The target was UPF0251 protein KJ732_01605 from a Margulisiibacteriota bacterium, possibly a single domain of it.

Target sequence: MTRAGGRMVRPRKSRYLSPYVRDHFFSPRGVPRTALQIADLKGDEVEAMRLCDREELEQVAAGRRMGISRPTVQRLLYSGRKKVVDALIEGKAIQITFPKYISFHQKRG

Starting minibinder: MRKSFNELALEALREIEDEPVDSPSERAVQKRWLSSLESFRRAAEDSPFDNPDESREIYELIIAVFLRSYRTDLRRARRRRRRRRS

In silico complex, binder last:
Amino acid sequence: MTRAGGRMVRPRKSRYLSPYVRDHFFSPRGVPRTALQIADLKGDEVEAMRLCDREELEQVAAGRRMGISRPTVQRLLYSGRKKVVDALIEGKAIQITFPKYISFHQKRG
Amino acid sequence: MRKSFNELALEALREIEDEPVDSPSERAVQKRWLSSLESFRRAAEDSPFDNPDESREIYELIIAVFLRSYRTDLRRARRRRRRRRS
Repeated sequence: MTRAGGRMVRPRKSRYLSPYVRDHFFSPRGVPRTALQIADLKGDEVEAMRLCDREELEQVAAGRRMGISRPTVQRLLYSGRKKVVDALIEGKAIQITFPKYISFHQKRG
Repeated sequence: MRKSFNELALEALREIEDEPVDSPSERAVQKRWLSSLESFRRAAEDSPFDNPDESREIYELIIAVFLRSYRTDLRRARRRRRRRRS
């Protein structure tokens, strides 16, 4: 029995992530907690970047893998890439969080 | 044997340093990105993340995105130089 609120839910296609994408908090040392800014990097943004920037898939193919449209991949890439670069340039912490609609599964080998 | 984030960042710094640049605007891009990555590397030096085995893929991804973004910015500087040429 899930805590989904008991309403009839026909969820949209789940987004799929590789098993290495997990909750992380990546913090630069030497930044006081009162001055620490946090970039909230979502797990689906991480997966889109992994597929497109590391594995070099085209956005359509990445969308197929993740169960989402190409325009959604494009939005995730834009947002995720900006957050990573901003965190490196501005000395922000990176926190990775997972929305409820994300499923984990192993890539078929 | 496993590379730390520090080692990955040093390799990325070397890649940026080794890329030939031909104009002041390209040099400015290179200098900005070297400065930013070096500053972050020093801030993260000896800062172990949660579990190194679980974090390696994230480290590699962060570096890949950083390098991609640097190269995009450098290509834009190269195109702007040609347009302004001058």

All structures and binding outcomes here were predicted by computer, not measured.

Predicted binding remained comparable after the binder substitutions Ala43 to Met and Asp46 to Gln, both in helix 2. Ala43 had formed a backbone-to-backbone hydrogen bond with target Arg29, whereas the methionine lay against target Pro28. Position 46 only grazed Arg29 with either side chain. One modest contact appeared to have replaced another, and the starting design remained the incumbent.

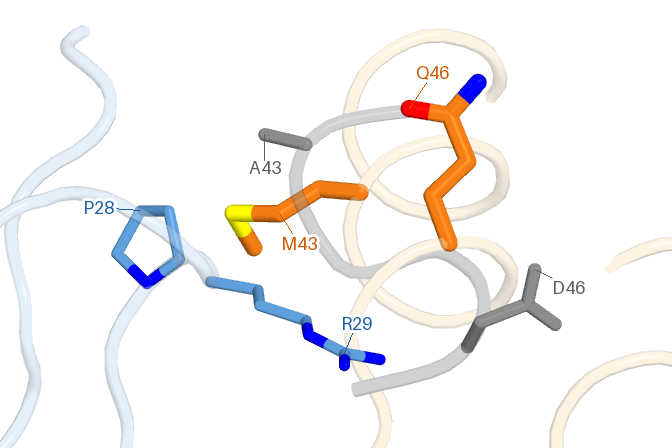
Binder Ala43 to Met and Asp46 to Gln beside target Pro28 and Arg29, with old side chains in gray, new ones in orange and target residues in blue. Throughout, dashed lines are the polar contacts of just the one model drawn; the text follows the consensus of the predictions, so the two can differ.

For Glu45 to Val in helix 2 with Ile58 to Arg in helix 3, the prediction was worse binding. Glu45 had scarcely reached target Arg29, but Ile58 had nestled among target Tyr20, His24 and Ile96. No reliable bound arrangement emerged for the variant. A long, charged side chain in that largely nonpolar site was the likelier cause, although the two substitutions were not separated.

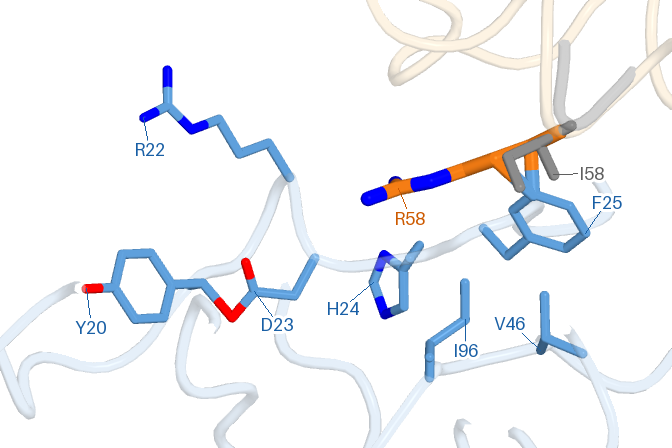
Binder Ile58 to Arg, with target residues including Tyr20, His24 and Ile96.

A variant combining Phe40 to Glu in helix 2 with Glu54 to Leu in helix 3 was modelled as a weaker binder than the incumbent. Phe40 had rested on target Phe26 and Leu88, and Glu54 had formed a salt bridge with target Arg22. The variant could not be placed with confidence. Either mismatch could have contributed: a carboxylate facing a hydrophobic patch, or a hydrocarbon facing a charge.

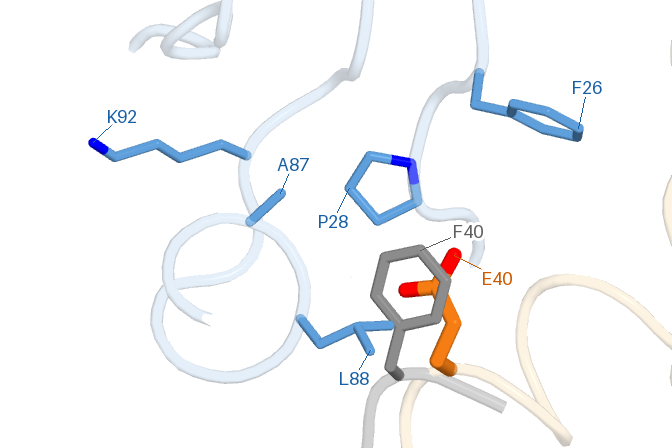
Binder Phe40 to Glu, with target Phe26, Pro28, Ala87, Leu88 and Lys92.

Compared with the incumbent, the binder carrying Leu61 to Arg showed a large loss of predicted affinity. This helix 3 leucine had fitted against target Val46 and Met49, and its replacement left no dependable model of the complex. Because the substitution was made alone, the loss could be assigned to it. The probable reason was the cost of stripping water from a charged group and pressing it against nonpolar side chains.

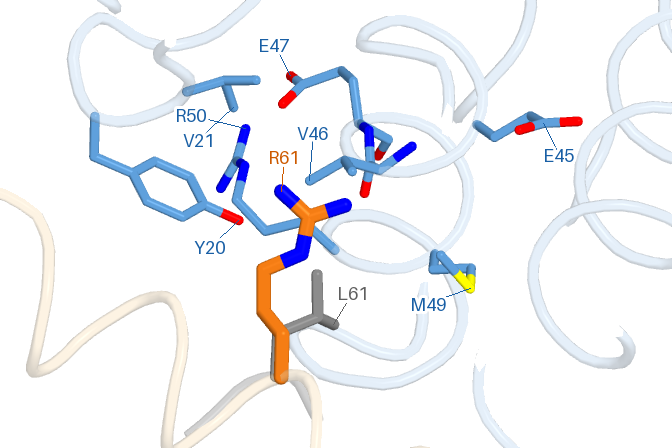
Binder Leu61 to Arg, laid onto the earlier design's pose, with target residues including Val46, Met49 and Arg50.

With Phe49 to Pro in the loop between helices 2 and 3, and Val65 to Tyr in helix 3, the binder was expected to bind worse. Phe49 had touched target Phe26, while Val65 had been ringed by target Met49, Asp53, Arg81 and Val84. The variant's position on the target was uncertain. Tyrosine may have been too large for the valine's site, or proline may have distorted the loop while removing an aromatic contact.

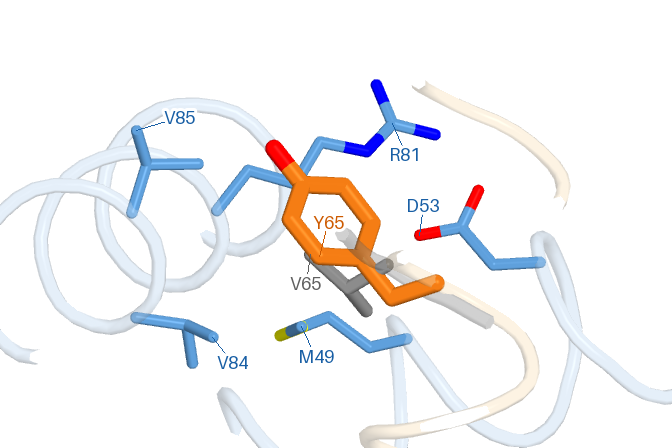
Binder Val65 to Tyr, with target Met49, Asp53, Arg81, Val84 and Val85.

After Phe66 to Gly and Asp73 to Lys, both in helix 3, computed binding improved greatly. Phe66 had leaned on target Leu88, which the glycine hardly reached, and position 73 made no steady contact before or after. In helix 2, however, binder Leu37 now met Leu88, Arg32 met target Ile89, and Trp33 moved from target Val85 to Ile89. Binder Arg68 lost its packing against target Asp53 but kept the salt bridge.

Removing the bulky ring may have let helix 2 settle onto this hydrophobic stretch, though a contribution from the charge reversal at position 73 could not be excluded. The variant became the incumbent, and both substitutions were carried forward.

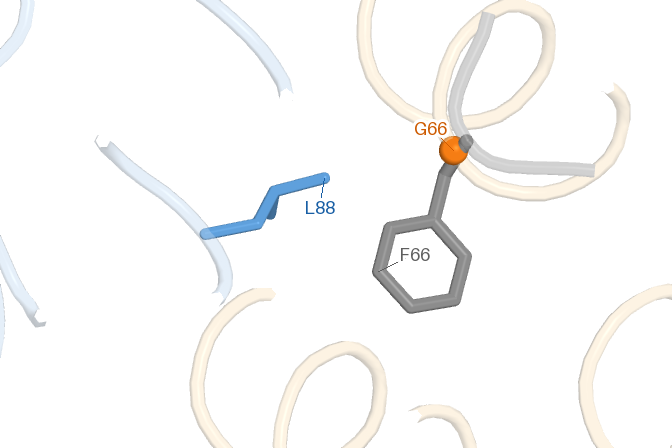
Binder Phe66 to Gly beside target Leu88.

The call on Asp50 to Leu, in the loop, was far worse predicted binding. The aspartate had no steady partner on the target, and the leucine merely brushed target His24 and Phe25. Elsewhere, binder Glu57 gained a salt bridge to target Arg54, while binder Ser36 and Leu61 parted from target Ile89 and Arg54, respectively. The local contacts did not explain so large a loss; the aspartate may have helped to shape the loop.

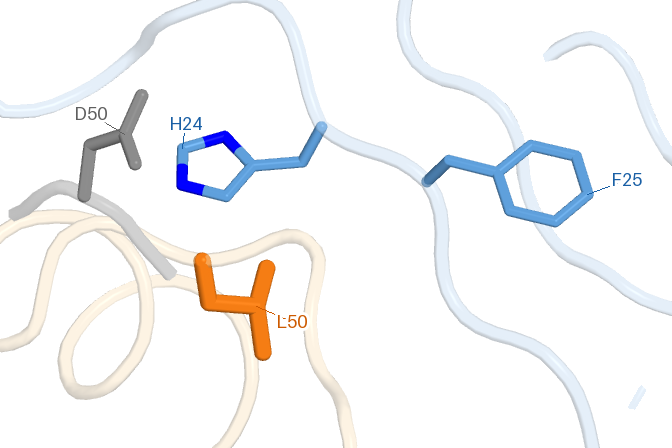
Binder Asp50 to Leu near target His24 and Phe25, with the old binder laid onto the new pose.

Built from the incumbent, the Asp46 to Thr variant was predicted to be the weaker binder. In the incumbent, Asp46 formed a salt bridge with target Arg29, whereas the neutral threonine made only glancing contact. Binder Leu61 also lost touch with target Arg54. Loss of the ion pair was a plausible cause, and would fit the earlier tolerance of glutamine here, in a design that had no such bridge to lose.

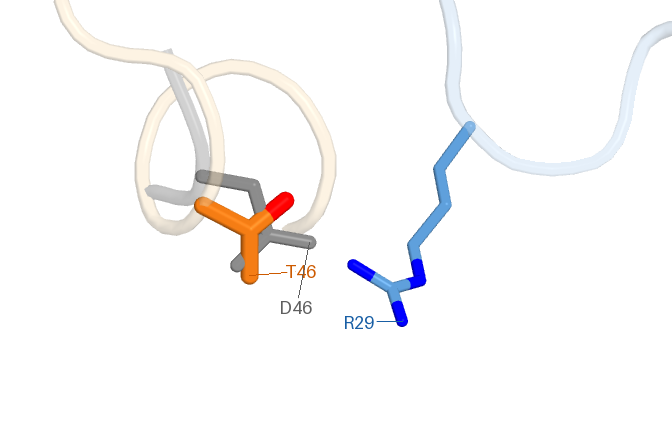
Binder Asp46 to Thr beside target Arg29.

Relative to the incumbent, Glu60 to Asn with Val65 to Gly brought a steep fall in computed affinity. In helix 3, Glu60 had paired with target Arg54, and Val65 had filled the space among target Met49, Asp53, Arg81 and Val84. No convincing complex was obtained. A charge and a hydrophobic side chain had been removed together, so this variant alone could not apportion the loss.

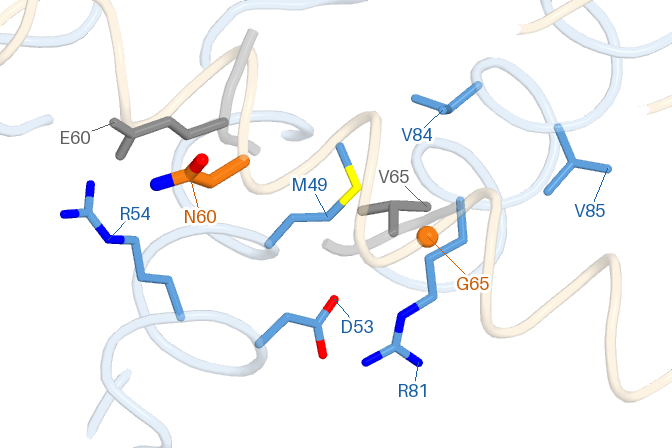
Binder Val65 to Gly and Glu60 to Asn, with target residues including Met49, Asp53, Arg54, Arg81 and Val84.

As for Glu57 to Leu with Arg68 to Lys, both in helix 3, the binder ended up with poorer predicted binding. Glu57 had only skimmed target Arg54, and the leucine found target Tyr20. Arg68 had bridged to target Asp53 while lying against the like-charged target Arg81; lysine still touched Asp53, but without the salt bridge. The contacts of binder Ser36 with target Ile89 and binder Leu61 with Arg54 also disappeared. The new hydrophobic contact apparently did not repay these losses.

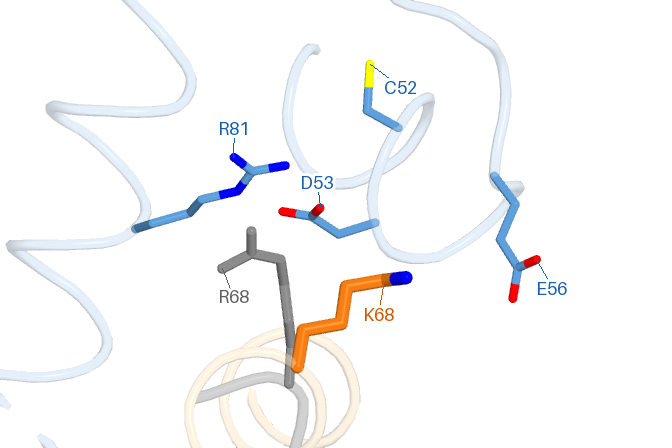
Binder Arg68 to Lys, with target Cys52, Asp53, Glu56 and Arg81.

Modelled binding deteriorated after the helix 2 substitutions Arg32 to Pro and Ala43 to Phe. Proline preserved the contact with target Ile89, but where alanine had fitted against target Phe26 and Arg29, phenylalanine lay on Arg29 and Gly30. The binder shifted: its Phe5 reached target Phe26 and its Trp33 reached target Val85 and Leu88, while its Leu37 and Phe40 left Leu88 and its Leu61 left target Arg54. Either a helix strained by proline or the added bulk could have displaced it.

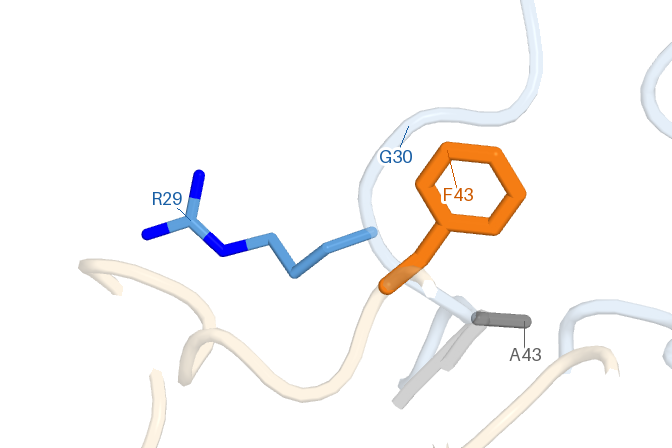
Binder Ala43 to Phe near target Arg29 and Gly30, with the old binder laid onto the new pose.

For Val65 to Gly on its own, the computed verdict was much weaker binding. Glycine offered no side chain to target Met49, Asp53, Arg81 and Val84, and the variant found no well-defined position. This substitution was therefore sufficient for a large loss even with binder Glu60 intact. Together with the earlier tyrosine variant, it suggested a site suited to a compact hydrophobic group, although glycine may also have loosened the helix.

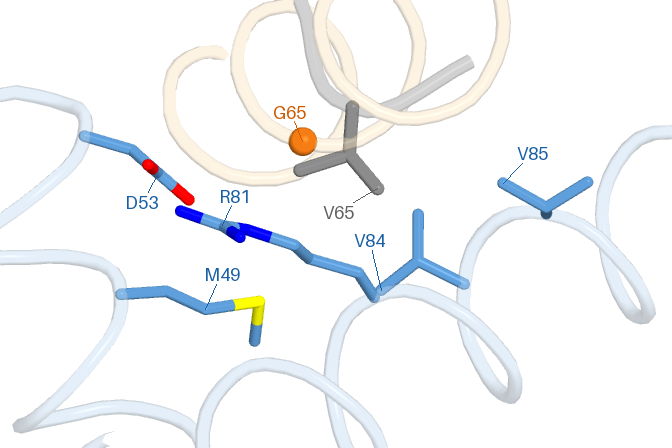
Binder Val65 to Gly, with target Met49, Asp53, Arg81, Val84 and Val85.

The Phe40 to Tyr variant, derived from the incumbent, was by far the weaker binder in the prediction. Phe40 had lain against target Phe26 and Leu88, and one added hydroxyl left the binding mode unresolved. The site probably had no room or hydrogen-bonding partner for a polar atom at the ring's tip, a reading consistent with the earlier variant that carried glutamate here.

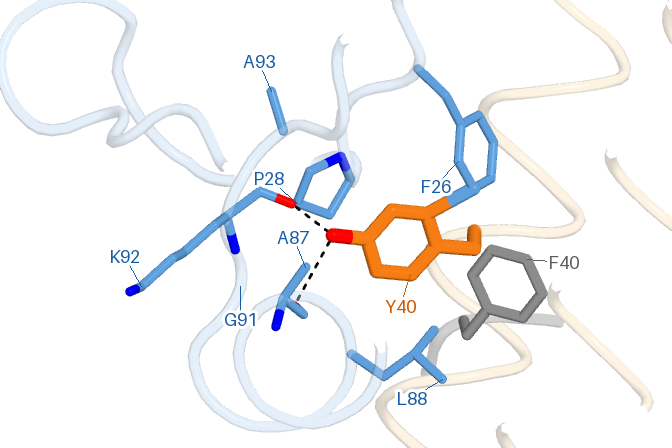
Binder Phe40 to Tyr, with target residues including Phe26, Pro28 and Leu88.

Against the incumbent, the binder carrying Glu54 to Thr and Ser55 to Gln showed essentially no change in expected affinity. Early in helix 3, Glu54 had lightly touched target Pro19 and Tyr20, and Ser55 had just reached target His24. Neither replacement held a steady contact, so little seemed to depend on this edge of the interface. The incumbent was retained.

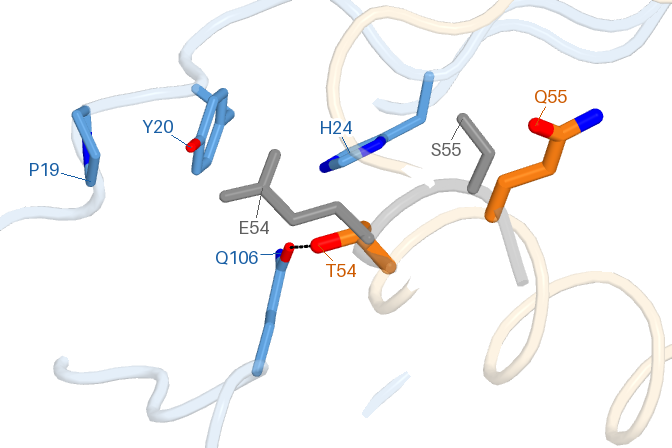
Binder Glu54 to Thr and Ser55 to Gln, with target Pro19, Tyr20, His24 and Gln106.

With Arg42 to His in helix 2, the binder was predicted to bind far worse. Arg42 had sat close to target Arg29, an apparently repulsive pairing, and histidine packed against that residue instead. Other contacts changed as well. Binder Ser36 moved from target Ile89 to Leu88, and binder Phe49 replaced Ala43 against target Phe26. Target Arg54 lost its contact with binder Leu61 and acquired a like-charged neighbor in binder Arg2. Any local relief of repulsion seemed to be outweighed by the wider rearrangement.

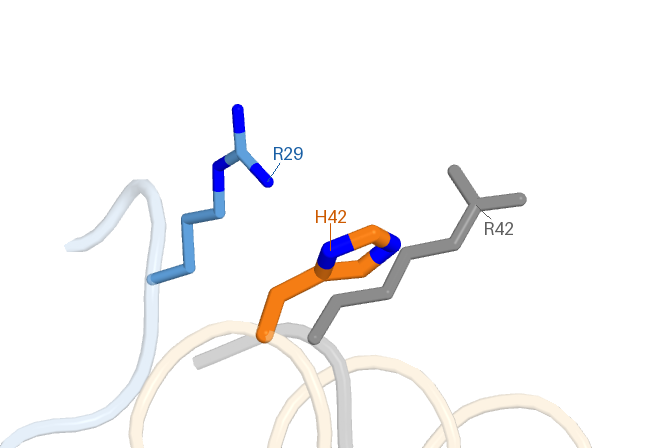
Binder Arg42 to His beside target Arg29.

After Ile62 to Leu and Arg68 to Tyr in helix 3, predicted binding deteriorated sharply. Ile62 had sat among target Val84, Leu88 and Ile94, and Arg68 had supplied the salt bridge to target Asp53. The variant yielded no trustworthy bound structure. Leucine kept the hydrophobic character but altered the branching, while tyrosine removed the charge, so shape, electrostatics or both may have been responsible.

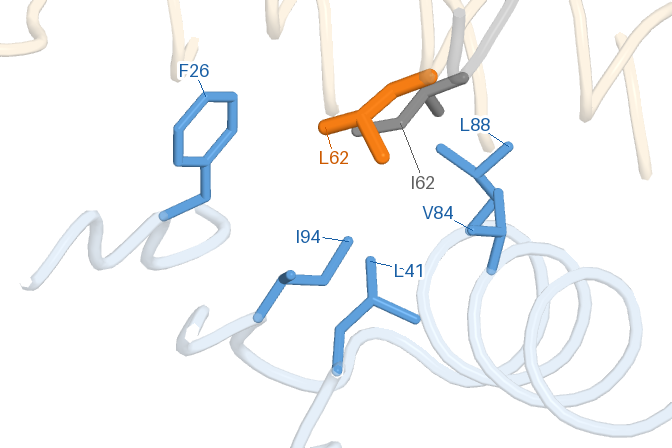
Binder Ile62 to Leu, with target Phe26, Leu41, Val84, Leu88 and Ile94.

For Ser47 to Gln, in the loop, the prediction was better binding. Serine had made no lasting contact, whereas glutamine lay along target Phe26 and Ser27 and formed a hydrogen bond with the Ser27 backbone. Binder Glu57 also gained a salt bridge to target Arg50. The longer side chain presumably spanned a gap that serine could not, with its methylene groups providing packing and its amide a polar partner. The substitution was kept, and this variant became the incumbent.

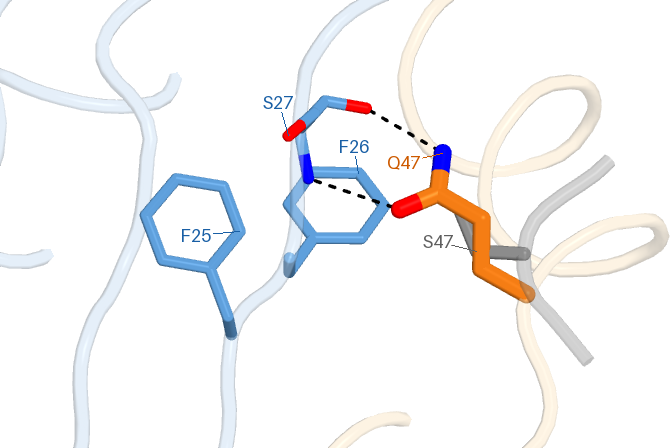
Binder Ser47 to Gln, with target Phe25, Phe26 and Ser27.

The variant with Trp33 to Met and Ser36 to Gly in helix 2 was computed to be a much weaker binder than the new incumbent. Methionine kept the tryptophan's contact with target Ile89 and added Leu88. Ser36 had touched Ile89 and hydrogen-bonded to the Leu88 backbone, but glycine only grazed Leu88. Binder Phe40 gained target Pro28 and Ile94, and binder Ile58 gained target Phe26. However, binder Ala43 and Gln47 left Phe26, and Gln47 lost its bond to target Ser27. The added packing seemingly could not replace the lost hydrogen bonds, though neither substitution was tested alone.

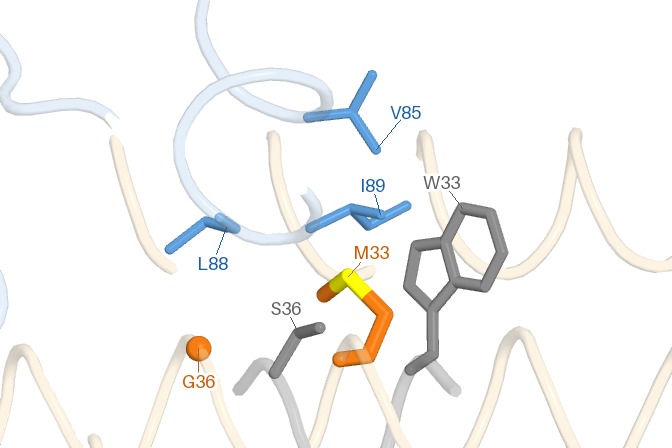
Binder Trp33 to Met and Ser36 to Gly, with target Val85, Leu88 and Ile89.

In comparison with the incumbent, the binder carrying Ser39 to Ala and Arg42 to Phe in helix 2 showed a large drop in predicted affinity. Position 39 had no steady target contact in either form. Arg42 had made a backbone hydrogen bond to target Arg29, against which phenylalanine simply packed. Binder Ala43 moved from target Phe26 to Pro28, and binder Ile58 reached Phe26, while binder Leu37 left target Leu88 and binder Gln47 lost its bond to target Ser27. As with histidine, a ring at position 42 may have unsettled neighboring contacts.

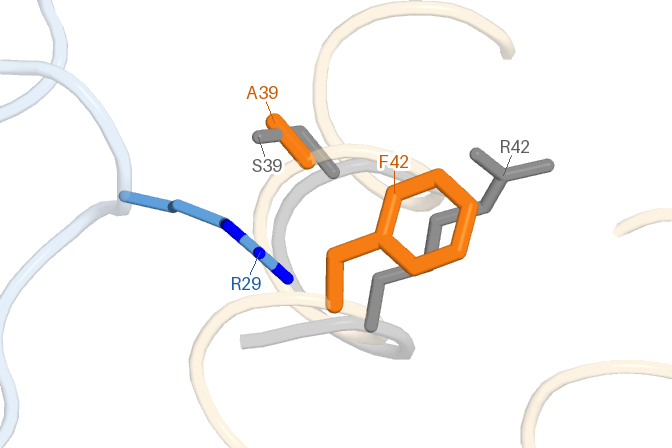
Binder Arg42 to Phe and Ser39 to Ala near target Arg29.

The best design overall carried Ser47 to Gln, Phe66 to Gly and Asp73 to Lys. It was predicted to bind far better than the starting design, through a confidently modelled interface.

Final sequence: MRKSFNELALEALREIEDEPVDSPSERAVQKRWLSSLESFRRAAEDQPFDNPDESREIYELIIAVGLRSYRTKLRRARRRRRRRRS

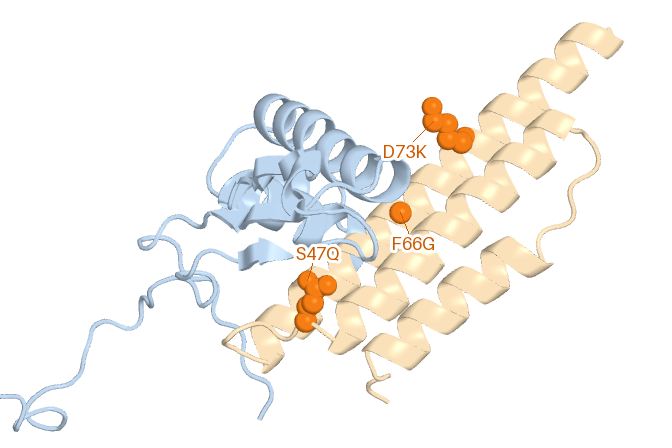
The whole final complex, with the target in pale blue, the binder in pale orange and side chains that differ from the start as orange spheres.

The predictions favored a closely fitted hydrophobic core on binder helices 2 and 3. Single substitutions gave the clearest support to an unsubstituted ring at Phe40 against target Phe26 and Leu88, an aliphatic Leu61 against target Val46 and Met49, and a compact Val65 beside target Met49 and Val84. Binder Trp33, Leu37, Ile58 and Ile62 extended this surface. Small residues at positions 43 and 66 were also favored, the latter together with Lys73, although that evidence came only from paired substitutions.

Around the core, the predictions favored polar groups with specific partners. Binder Gln47 and Ser36 hydrogen-bonded to the target backbone at Ser27 and Leu88, while binder Asp46, Asp50, Glu57 and Glu60 paired with target Arg29, Arg22, Arg50 and Arg54, respectively. Arginine was preferred at binder position 68, opposite target Asp53, and at position 42 despite the nearby like charge. The changes to avoid were charges or hydroxyls in the core, an emptied or overfilled site at position 65, rings at position 42, and the exchange of hydrogen bonds or salt bridges for loose hydrophobic contact.